# A nanobody interface with a MarR family regulator

The target is a bacterial MarR family transcriptional regulator.

Target sequence: MAEICIKRIYEAAEPDDGFRVLVDRLWPRGISKSRAALADWWKDIAPSPELRTWFGHKAEHFAEFAEKYRVELSTGTAGPTHMVTVAEHLKAGENITLLYGAKDPEINHARVLREWMYAMMDK

Starting nanobody (VHH), numbered sequentially along the chain: QLQLVESGGGLVQAGGSLRLSCTASGSALLMGWFRQGPGKEREFVAYIIIILGSAYYADSVKGRFTISRDNAKNTLYLQMNSLKSEDTAVYYCAALGLRSGKEYYVWGKGTRVTVSS

Co-folded model of the target and the binder:
Amino acid sequence: MAEICIKRIYEAAEPDDGFRVLVDRLWPRGISKSRAALADWWKDIAPSPELRTWFGHKAEHFAEFAEKYRVELSTGTAGPTHMVTVAEHLKAGENITLLYGAKDPEINHARVLREWMYAMMDK
Amino acid sequence: QLQLVESGGGLVQAGGSLRLSCTASGSALLMGWFRQGPGKEREFVAYIIIILGSAYYADSVKGRFTISRDNAKNTLYLQMNSLKSEDTAVYYCAALGLRSGKEYYVWGKGTRVTVSS
């Protein structure tokens, strides 16, 4: 069964990653395009600059950040548009891997995005 | 190639109902409704992601509006109940289409809804 995976962009690309997409607004430091091996770069699905600045990677803000980010995903056009692409790949049996630069595997927007995408599929 | 034709707008008293329709001339990957009130920015109302069949709503209309689709007629509907004066807007149908492998949005011309007190 095809899945939505998340992975730090600095980890090695593997065939089972499937459709590899960067979900940061800015290009992560220290990685070339060839090493990233991206299928696409979805800048517009990342948290808005305003929300990112407010969050400031502060752990105590993460719950509210996640709630606000889900609102951005659901009410803008970027979330629904990219969700179409995600659904198509999964239905075709191909994994999708959301790539991010942040080092904390628990406190990052890619985790919130993956959960949102699964929630959209369960509706 | 994808074209959208909306209908169903009009004048209605607060508390009343209207049903908007949007017929698509071709295949869409996503269809939805947006609205723009007097002096306001365009805002999201509801959409359906076709491959998933799921519907999503803005908080301001949740429980009052229902989006649905008739696949045989290629028509999207918005049932608007318990209308309020703040629902007064031009309602736009929007669709995400695919042409030559590239996704693009198409917008209808809009249909005016006026809710009087």
């Amino acid at each position: 069964m095809a899945e939505i995976c998340i992975k730090r962009i600095y980890e090695a690309a593997e065939p089972d990653d499937g459709f590899r997409v960067l979900v940061d607004r800015l290009w992560p430091r220290g990685i070339s395009k060839s090493r990233a091996a991206l299928a696409d770069w979805w800048k517009d699905i990342a948290p808005s600059p305003e929300l990112r600045t407010w969050f400031g990677h502060k752990a105590e803000h993460f719950a509210e950040f996640a709630e606000k980010y889900r609102v951005e995903l659901s009410t803008g056009t970027a979330g629904p548009t990219h969700m179409v692409t995600v659904a198509e790949h999964l239905k075709a049996g191909e994994n999708i891997t959301l790539l991010y630069g942040a080092k904390d595997p628990e406190i990052n927007h890619a985790r919130v995005l993956r959960e949102w995408m699964y929630a959209m599929m369960d509706k | 190639q994808l074209q959208l034709v909306e209908s169903g707008g009009g004048l209605v008293q607060a508390g009343g109902s209207l049903r908007l329709s949007c017929t698509a001339s071709g295949s869409a990957l996503l269809m939805g409704w947006f609205r723009q009130g007097p002096g306001k920015e365009r805002e999201f109302v509801a959409y359906i992601i076709i491959i998933l069949g799921s519907a999503y709503y803005a908080d301001s209309v949740k429980g009052r509006f229902t989006i649905s689709r008739d696949n045989a007629k290629n028509t999207l509907y918005l049932q608007m109940n318990s209308l309020k004066s703040e629902d007064t807007a031009v309602y736009y149908c929007a669709a995400l289409g695919l042409r030559s492998g590239k996704e693009y949005y198409v917008w209808g011309k809009g249909t005016r809804v006026t809710v009087s007190s």

All structures and changes in binding described here come from computation, not measurement.

## The helical face from P80 to K91

The first variant makes L30D and L52K in the binder. L30 rests against the target's P80 and V84, and L52 against its M83, A87 and M121. The calculation strongly disfavors the pair, and the starting design stays. No reliable binding pose emerges, plausibly because charged groups are costly to strip of water and bury against nonpolar side chains.

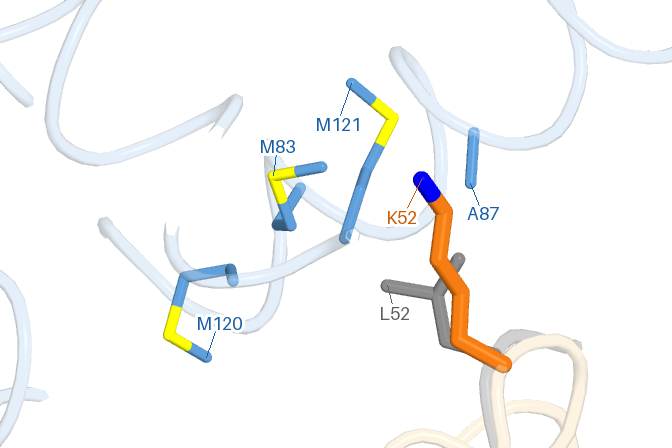
L52K is overlaid on the earlier pose near target M83, A87, M120 and M121, with the old side chain gray, the new one orange and target residues blue. Throughout, dashed lines are the polar contacts of just the one model drawn; the description keeps to bonds found in a majority of the models.

M31L and Y47M come next. M31 has no steady partner, while Y47 hydrogen-bonds to the backbone of target S74 and lies against P80 and M120. Predicted affinity increases, and both mutations are kept. L31 also lacks a steady contact, whereas M47 meets the target's P80 and M83. The binder shifts, bringing F34 onto target P80, E41 onto T75, and R42 into a backbone hydrogen bond with G76, while L29, F44 and I51 give up contacts. A flexible methionine may permit this reseating, though L31 could also contribute.

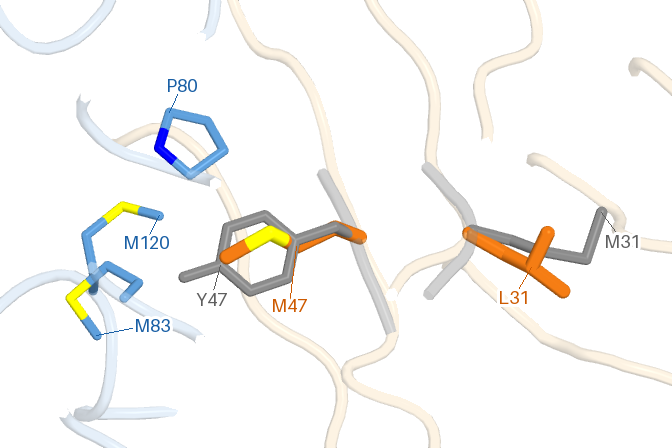
Y47M and M31L are shown with target P80, M83 and M120, the old binder overlaid on the new pose.

G97V and L98R alter neighboring binder residues with no lasting target contact. The calculation favors this variant, which becomes the best design so far. R98 forms a salt bridge with target E88, while L29 regains the target's V84 and I51 settles against its A87 and K91. Charge pairing is a likely benefit. V97 has no steady contact, but might stiffen the loop.

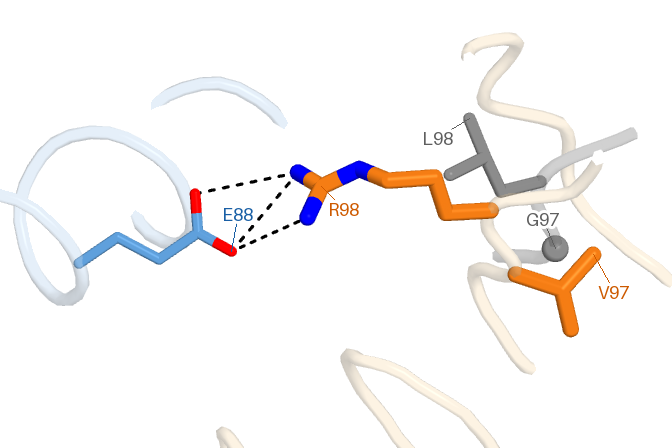
L98R and G97V are shown with target E88.

## The methionine patch and A87

A55Y and Y56F replace an alanine that grazes target K123 and a tyrosine lying on target M120 and M121. Predicted affinity is essentially unchanged, and neither is kept. Y55 finds no steady partner, while F56 holds both methionines, suggesting that the ring matters more than the hydroxyl. Elsewhere F44 gains target S74, while I49 loses A87 and L52 loses K91.

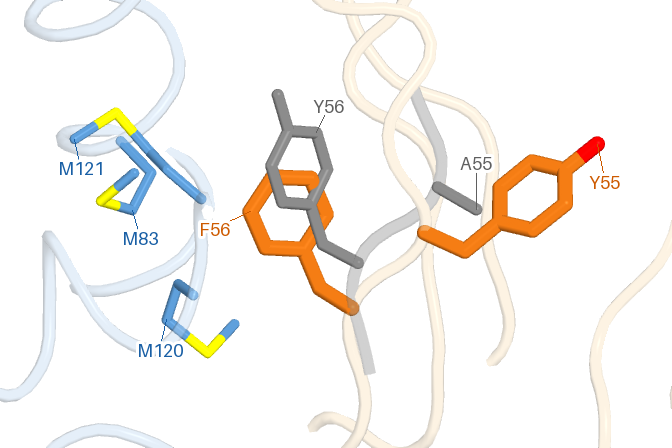
Y56F and A55Y appear with target M83, M120 and M121.

Y56F is then paired with I49W. I49 sits against the target's M83, V84 and A87, and Y56 against its M120 and M121. Predicted affinity decreases sharply. W49 keeps M83 but trades V84 and A87 for M121; F56 retains only M120, and F34 leaves target P80. Since Y56F was tolerated in the preceding combination, suspicion falls on tryptophan being too bulky for this position.

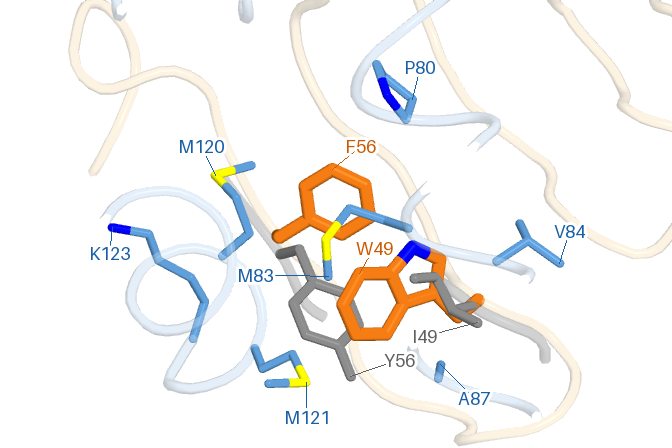
I49W and Y56F appear among target residues including M83, V84, A87, M120 and M121.

In L52I with A55W, the outgoing leucine touches target A87 and K91, and the alanine just reaches K123. The variant is disfavored by the calculation. I52 keeps only A87, the binder's I51 loses that same residue, and W55 merely skims target M120 and K123. Branching closer to the backbone may shorten the reach of residue 52, with little compensation from the tryptophan.

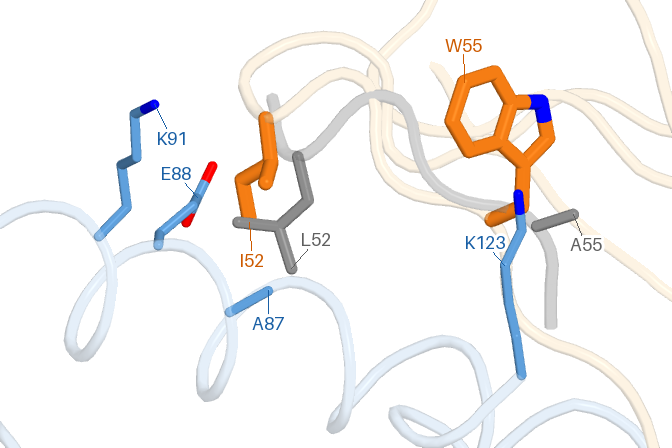
L52I and A55W are drawn with target A87, E88, K91 and K123.

## Along the helix from T77 to K91

L52M and Y105W act at opposite ends of the helical face. L52 touches target A87 and K91, while Y105 leans on target T77 and hydrogen-bonds to T81. Predicted affinity increases, and both mutations join the best design so far. W105 preserves the tyrosine's contacts and adds target P80, so its larger ring plausibly covers more surface while still offering a hydrogen-bond donor. M52 touches only A87, which I49 and I51 now leave, and the binder's E103 comes close to the like-charged target E88.

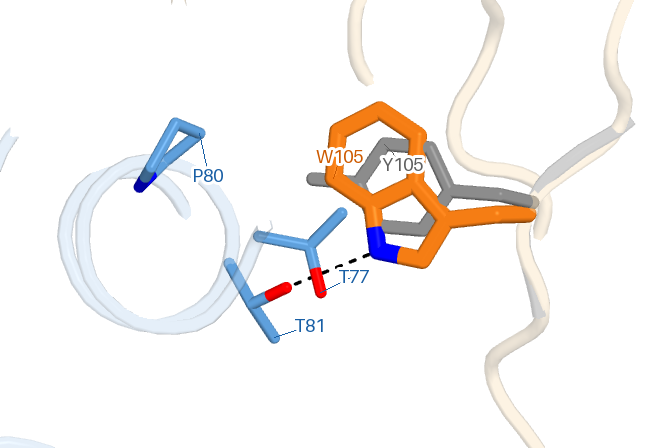
Y105W is shown with target T77, P80 and T81.

I49P and R98K change the isoleucine on target M83 and V84 and the arginine paired with target E88. The calculation strongly disfavors them, and the binder can no longer be placed with confidence. Proline removes a backbone hydrogen-bond donor and may distort the strand, while lysine may pair less readily with E88. These effects cannot be separated here.

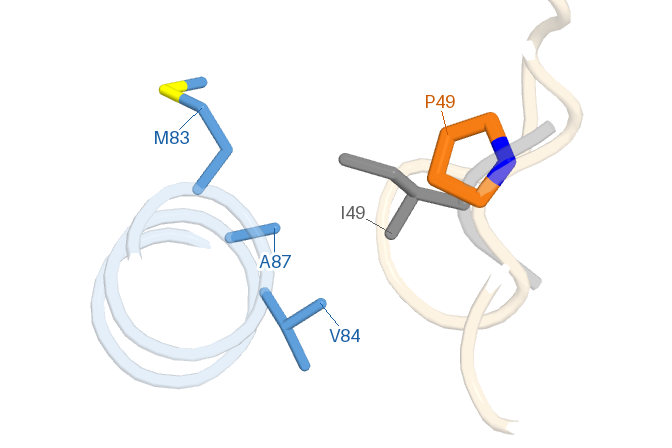
I49P is shown with target M83, V84 and A87.

The next variant carries M47D and I51M, where M47 touches target P80 and I51 touches target K91. A large decrease in predicted affinity follows. D47 hardly reaches P80, although M51 spreads over the target's A87, E88 and K91 and makes a backbone hydrogen bond to K91. The cost of a carboxylate beside a nonpolar proline ring probably outweighs these added contacts.

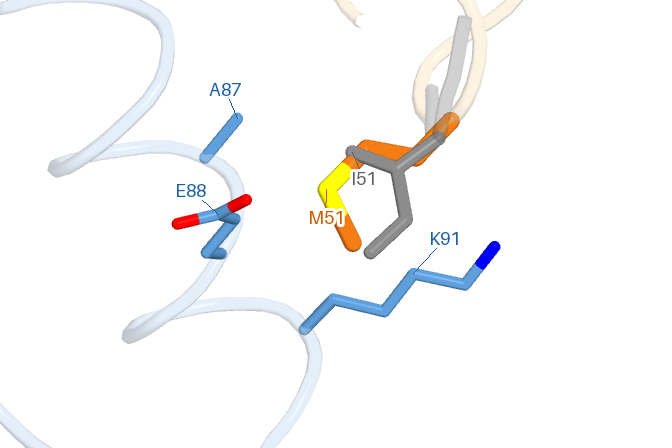
I51M appears beside target A87, E88 and K91.

L30N and L96F replace the leucines that share target V84, with L30 also touching P80 and L96 also touching T81. This pair is strongly disfavored by the calculation. N30 keeps V84 but loses P80, whereas F96 retains the leucine's partners. Binder I49 regains A87 and E103 moves away from E88, without rescuing the variant. A polar amide may suit this surface poorly, or the phenyl ring may crowd it.

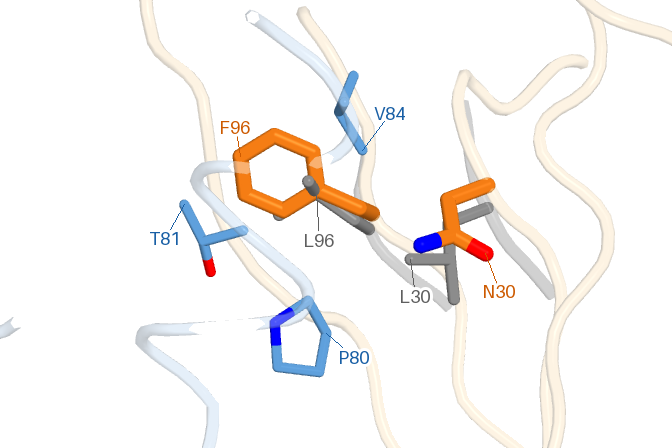
L96F and L30N appear with target P80, T81 and V84.

I51L is combined with W105F. I51 lies on target K91, and W105 covers target T77 and P80 while hydrogen-bonding to T81. Predicted affinity decreases. F105 holds only T77, although L51 adds target E88, I49 gains A87 and M52 gains K91. The likelier cause is the smaller ring at 105, which has no donor for T81.

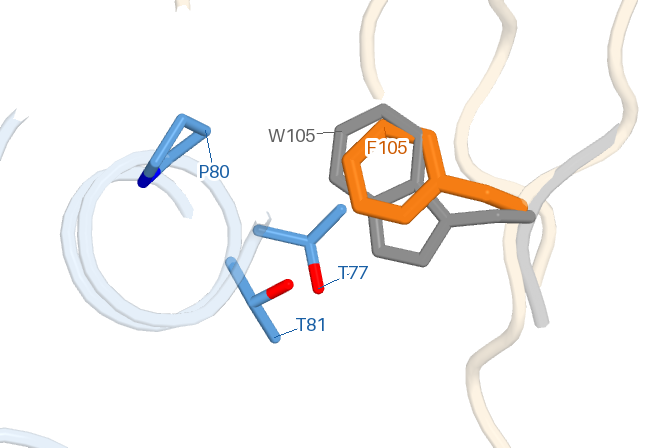
W105F is drawn with target T77, P80 and T81.

## E88 and its nonpolar neighbors

L29Y and E103R replace a leucine on target V84 and a glutamate near target E88. The calculation shows no clear preference, so the best design so far stands. Y29 still touches V84. R103 hydrogen-bonds to target T85 and forms a salt bridge with E88, but the binder's R98 loses its own bridge. One arginine seems simply to take over from the other.

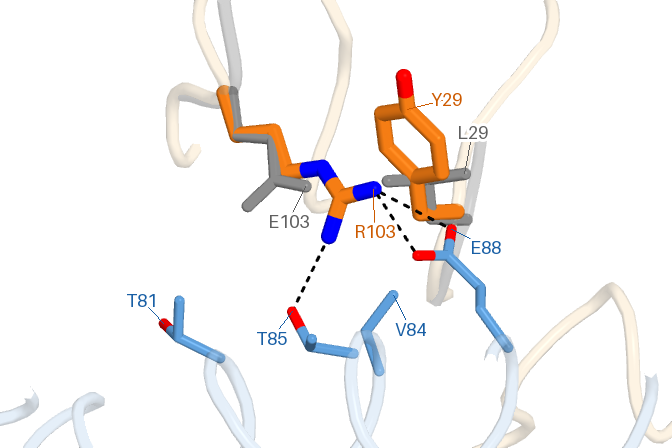
E103R and L29Y are drawn with target T81, V84, T85 and E88.

With Y56R and L96G, the mutations fall on the ring over target M120 and M121 and the leucine on target T81 and V84. Predicted affinity decreases steeply. R56 keeps only M120, and G96 has no stable contact. The pose shifts, creating some new packing but separating binder F34, E41 and R42 from target P80, T75 and G76. Losing nonpolar support at separate sites probably unseats the binder.

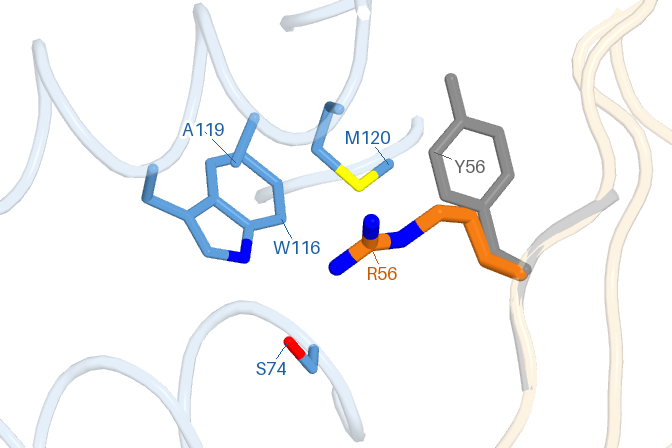
Y56R is shown with target S74, W116, A119 and M120, the old binder overlaid on the new pose.

M52F and R98S change the methionine against target A87 and the arginine bridging to target E88. The calculation disfavors the combination. F52 extends from A87 to the target's K91 and M121, but S98 has no steady partner. The missing salt bridge is a reasonable explanation, although the phenyl ring may also fit less well than its wider contacts suggest.

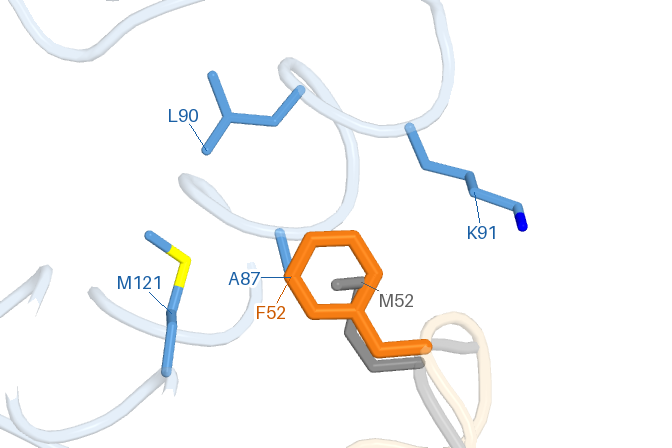
M52F appears with target A87, L90, K91 and M121.

I49V accompanies L96K. I49 lies on target M83 and V84, and L96 on target T81 and V84. The result is a large decrease in predicted affinity. V49 only brushes V84, and K96 only brushes T81. Contacts appear farther out, including a hydrogen bond from binder K62 to the backbone of target A119, but they apparently cannot replace close nonpolar packing at the center.

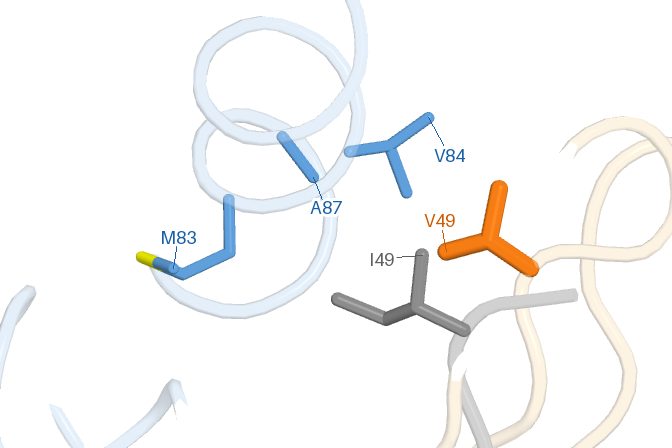
I49V appears with target M83, V84 and A87.

## P80 and the adjoining loop

A55W is now paired with W105L. A55 has no persistent contact, while W105 engages target T77, P80 and T81. The calculation strongly disfavors this variant. W55 just grazes target K123, and L105 retains only T77. Binder E41 and R42 also release the target loop at T75 and G76, and F44 leaves P80. The indole at 105 may help seat this whole edge, though A55W, also present in an earlier disfavored variant, may share the blame.

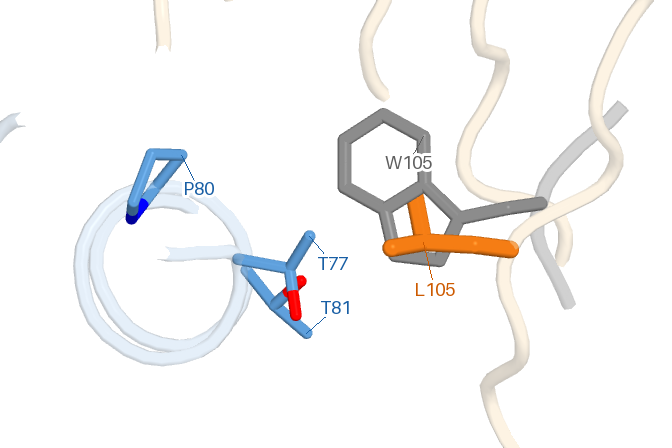
W105L is shown with target T77, P80 and T81.

M47Y and A55T replace the methionine on target P80 and an alanine without a steady partner. Predicted affinity decreases. Y47 touches P80 but lacks the hydrogen bond to target S74 seen in the starting design, and T55 scarcely meets target M120. Binder F44, I49 and M52 all gain packing, so the contacts do not explain the decrease, although it agrees with the earlier result for Y47M.

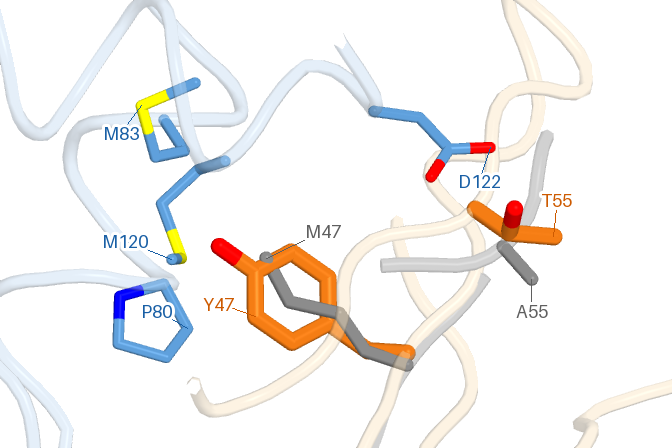
M47Y and A55T are shown with target P80, M83, M120 and D122.

## The charged rim at E88 and K91

I51D and R98K alter the isoleucine on target K91 and the arginine paired with target E88. The variant is disfavored by the calculation. D51 makes a backbone hydrogen bond to K91 but brings negative charge close to E88, and K98 forms no lasting bridge. Binder L29 and L96 also lose target V84. Repulsion and lost charge pairing probably both contribute, even though E103 moves away from E88.

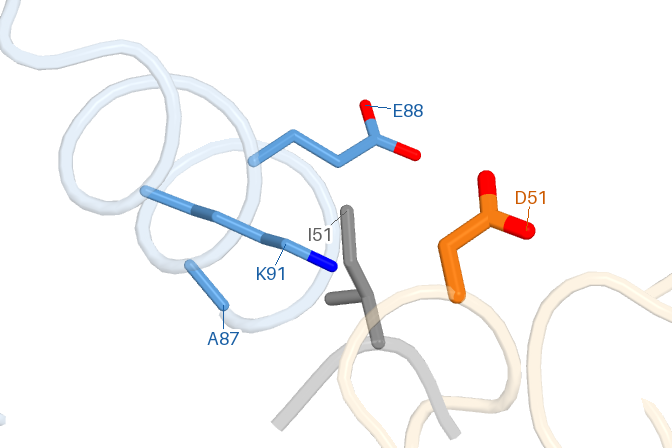
I51D is drawn with target A87, E88 and K91.

## The interface as a whole

The best design overall carries M31L, Y47M, L52M, G97V, L98R and Y105W. Its predicted affinity is far higher than that of the starting design, and its interface is modelled with confidence.

Its sequence is: QLQLVESGGGLVQAGGSLRLSCTASGSALLLGWFRQGPGKEREFVAMIIIIMGSAYYADSVKGRFTISRDNAKNTLYLQMNSLKSEDTAVYYCAALVRRSGKEYWVWGKGTRVTVSS

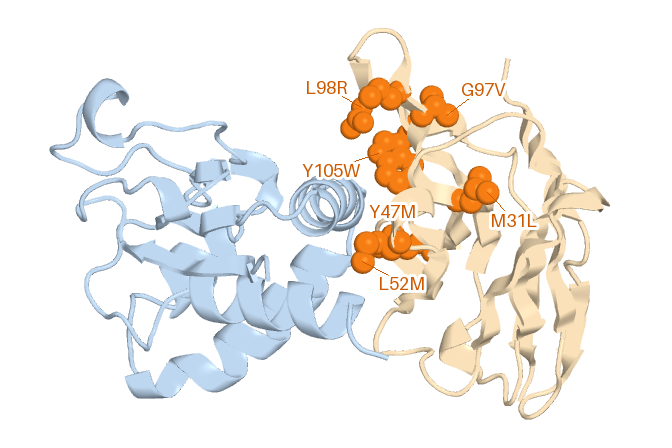
The whole complex is shown with the target pale blue, the binder pale orange and side chains that differ from the start as orange spheres.

The predictions favor a binder that covers the target's P80, M83, V84 and A87 with medium-sized nonpolar side chains: leucine at binder positions 30 and 96, isoleucine at 49, and methionine at 47 and 52. Beside this core, they favor isoleucine at 51 against target K91 and an aromatic ring at 56 over target M120 and M121.

At the loop edge, the preferred residue at 105 is tryptophan, which spans target T77 and P80 and hydrogen-bonds to T81. Binder F34, E41 and W107 add packing there, while R42 and F44 pair their backbones with target G76 and S74. At the charged rim, an arginine at 98 suits target E88, and another at 103 brings no evident gain.

Because the mutations come in pairs, these preferences for single positions remain inferences. Taken together, the predictions argue against charged or polar groups in the nonpolar core, a change of size or shape at 49 or 96, an acid at 51, and side chains at 105 that cannot hydrogen-bond to T81. They show no benefit from extra bulk at 55.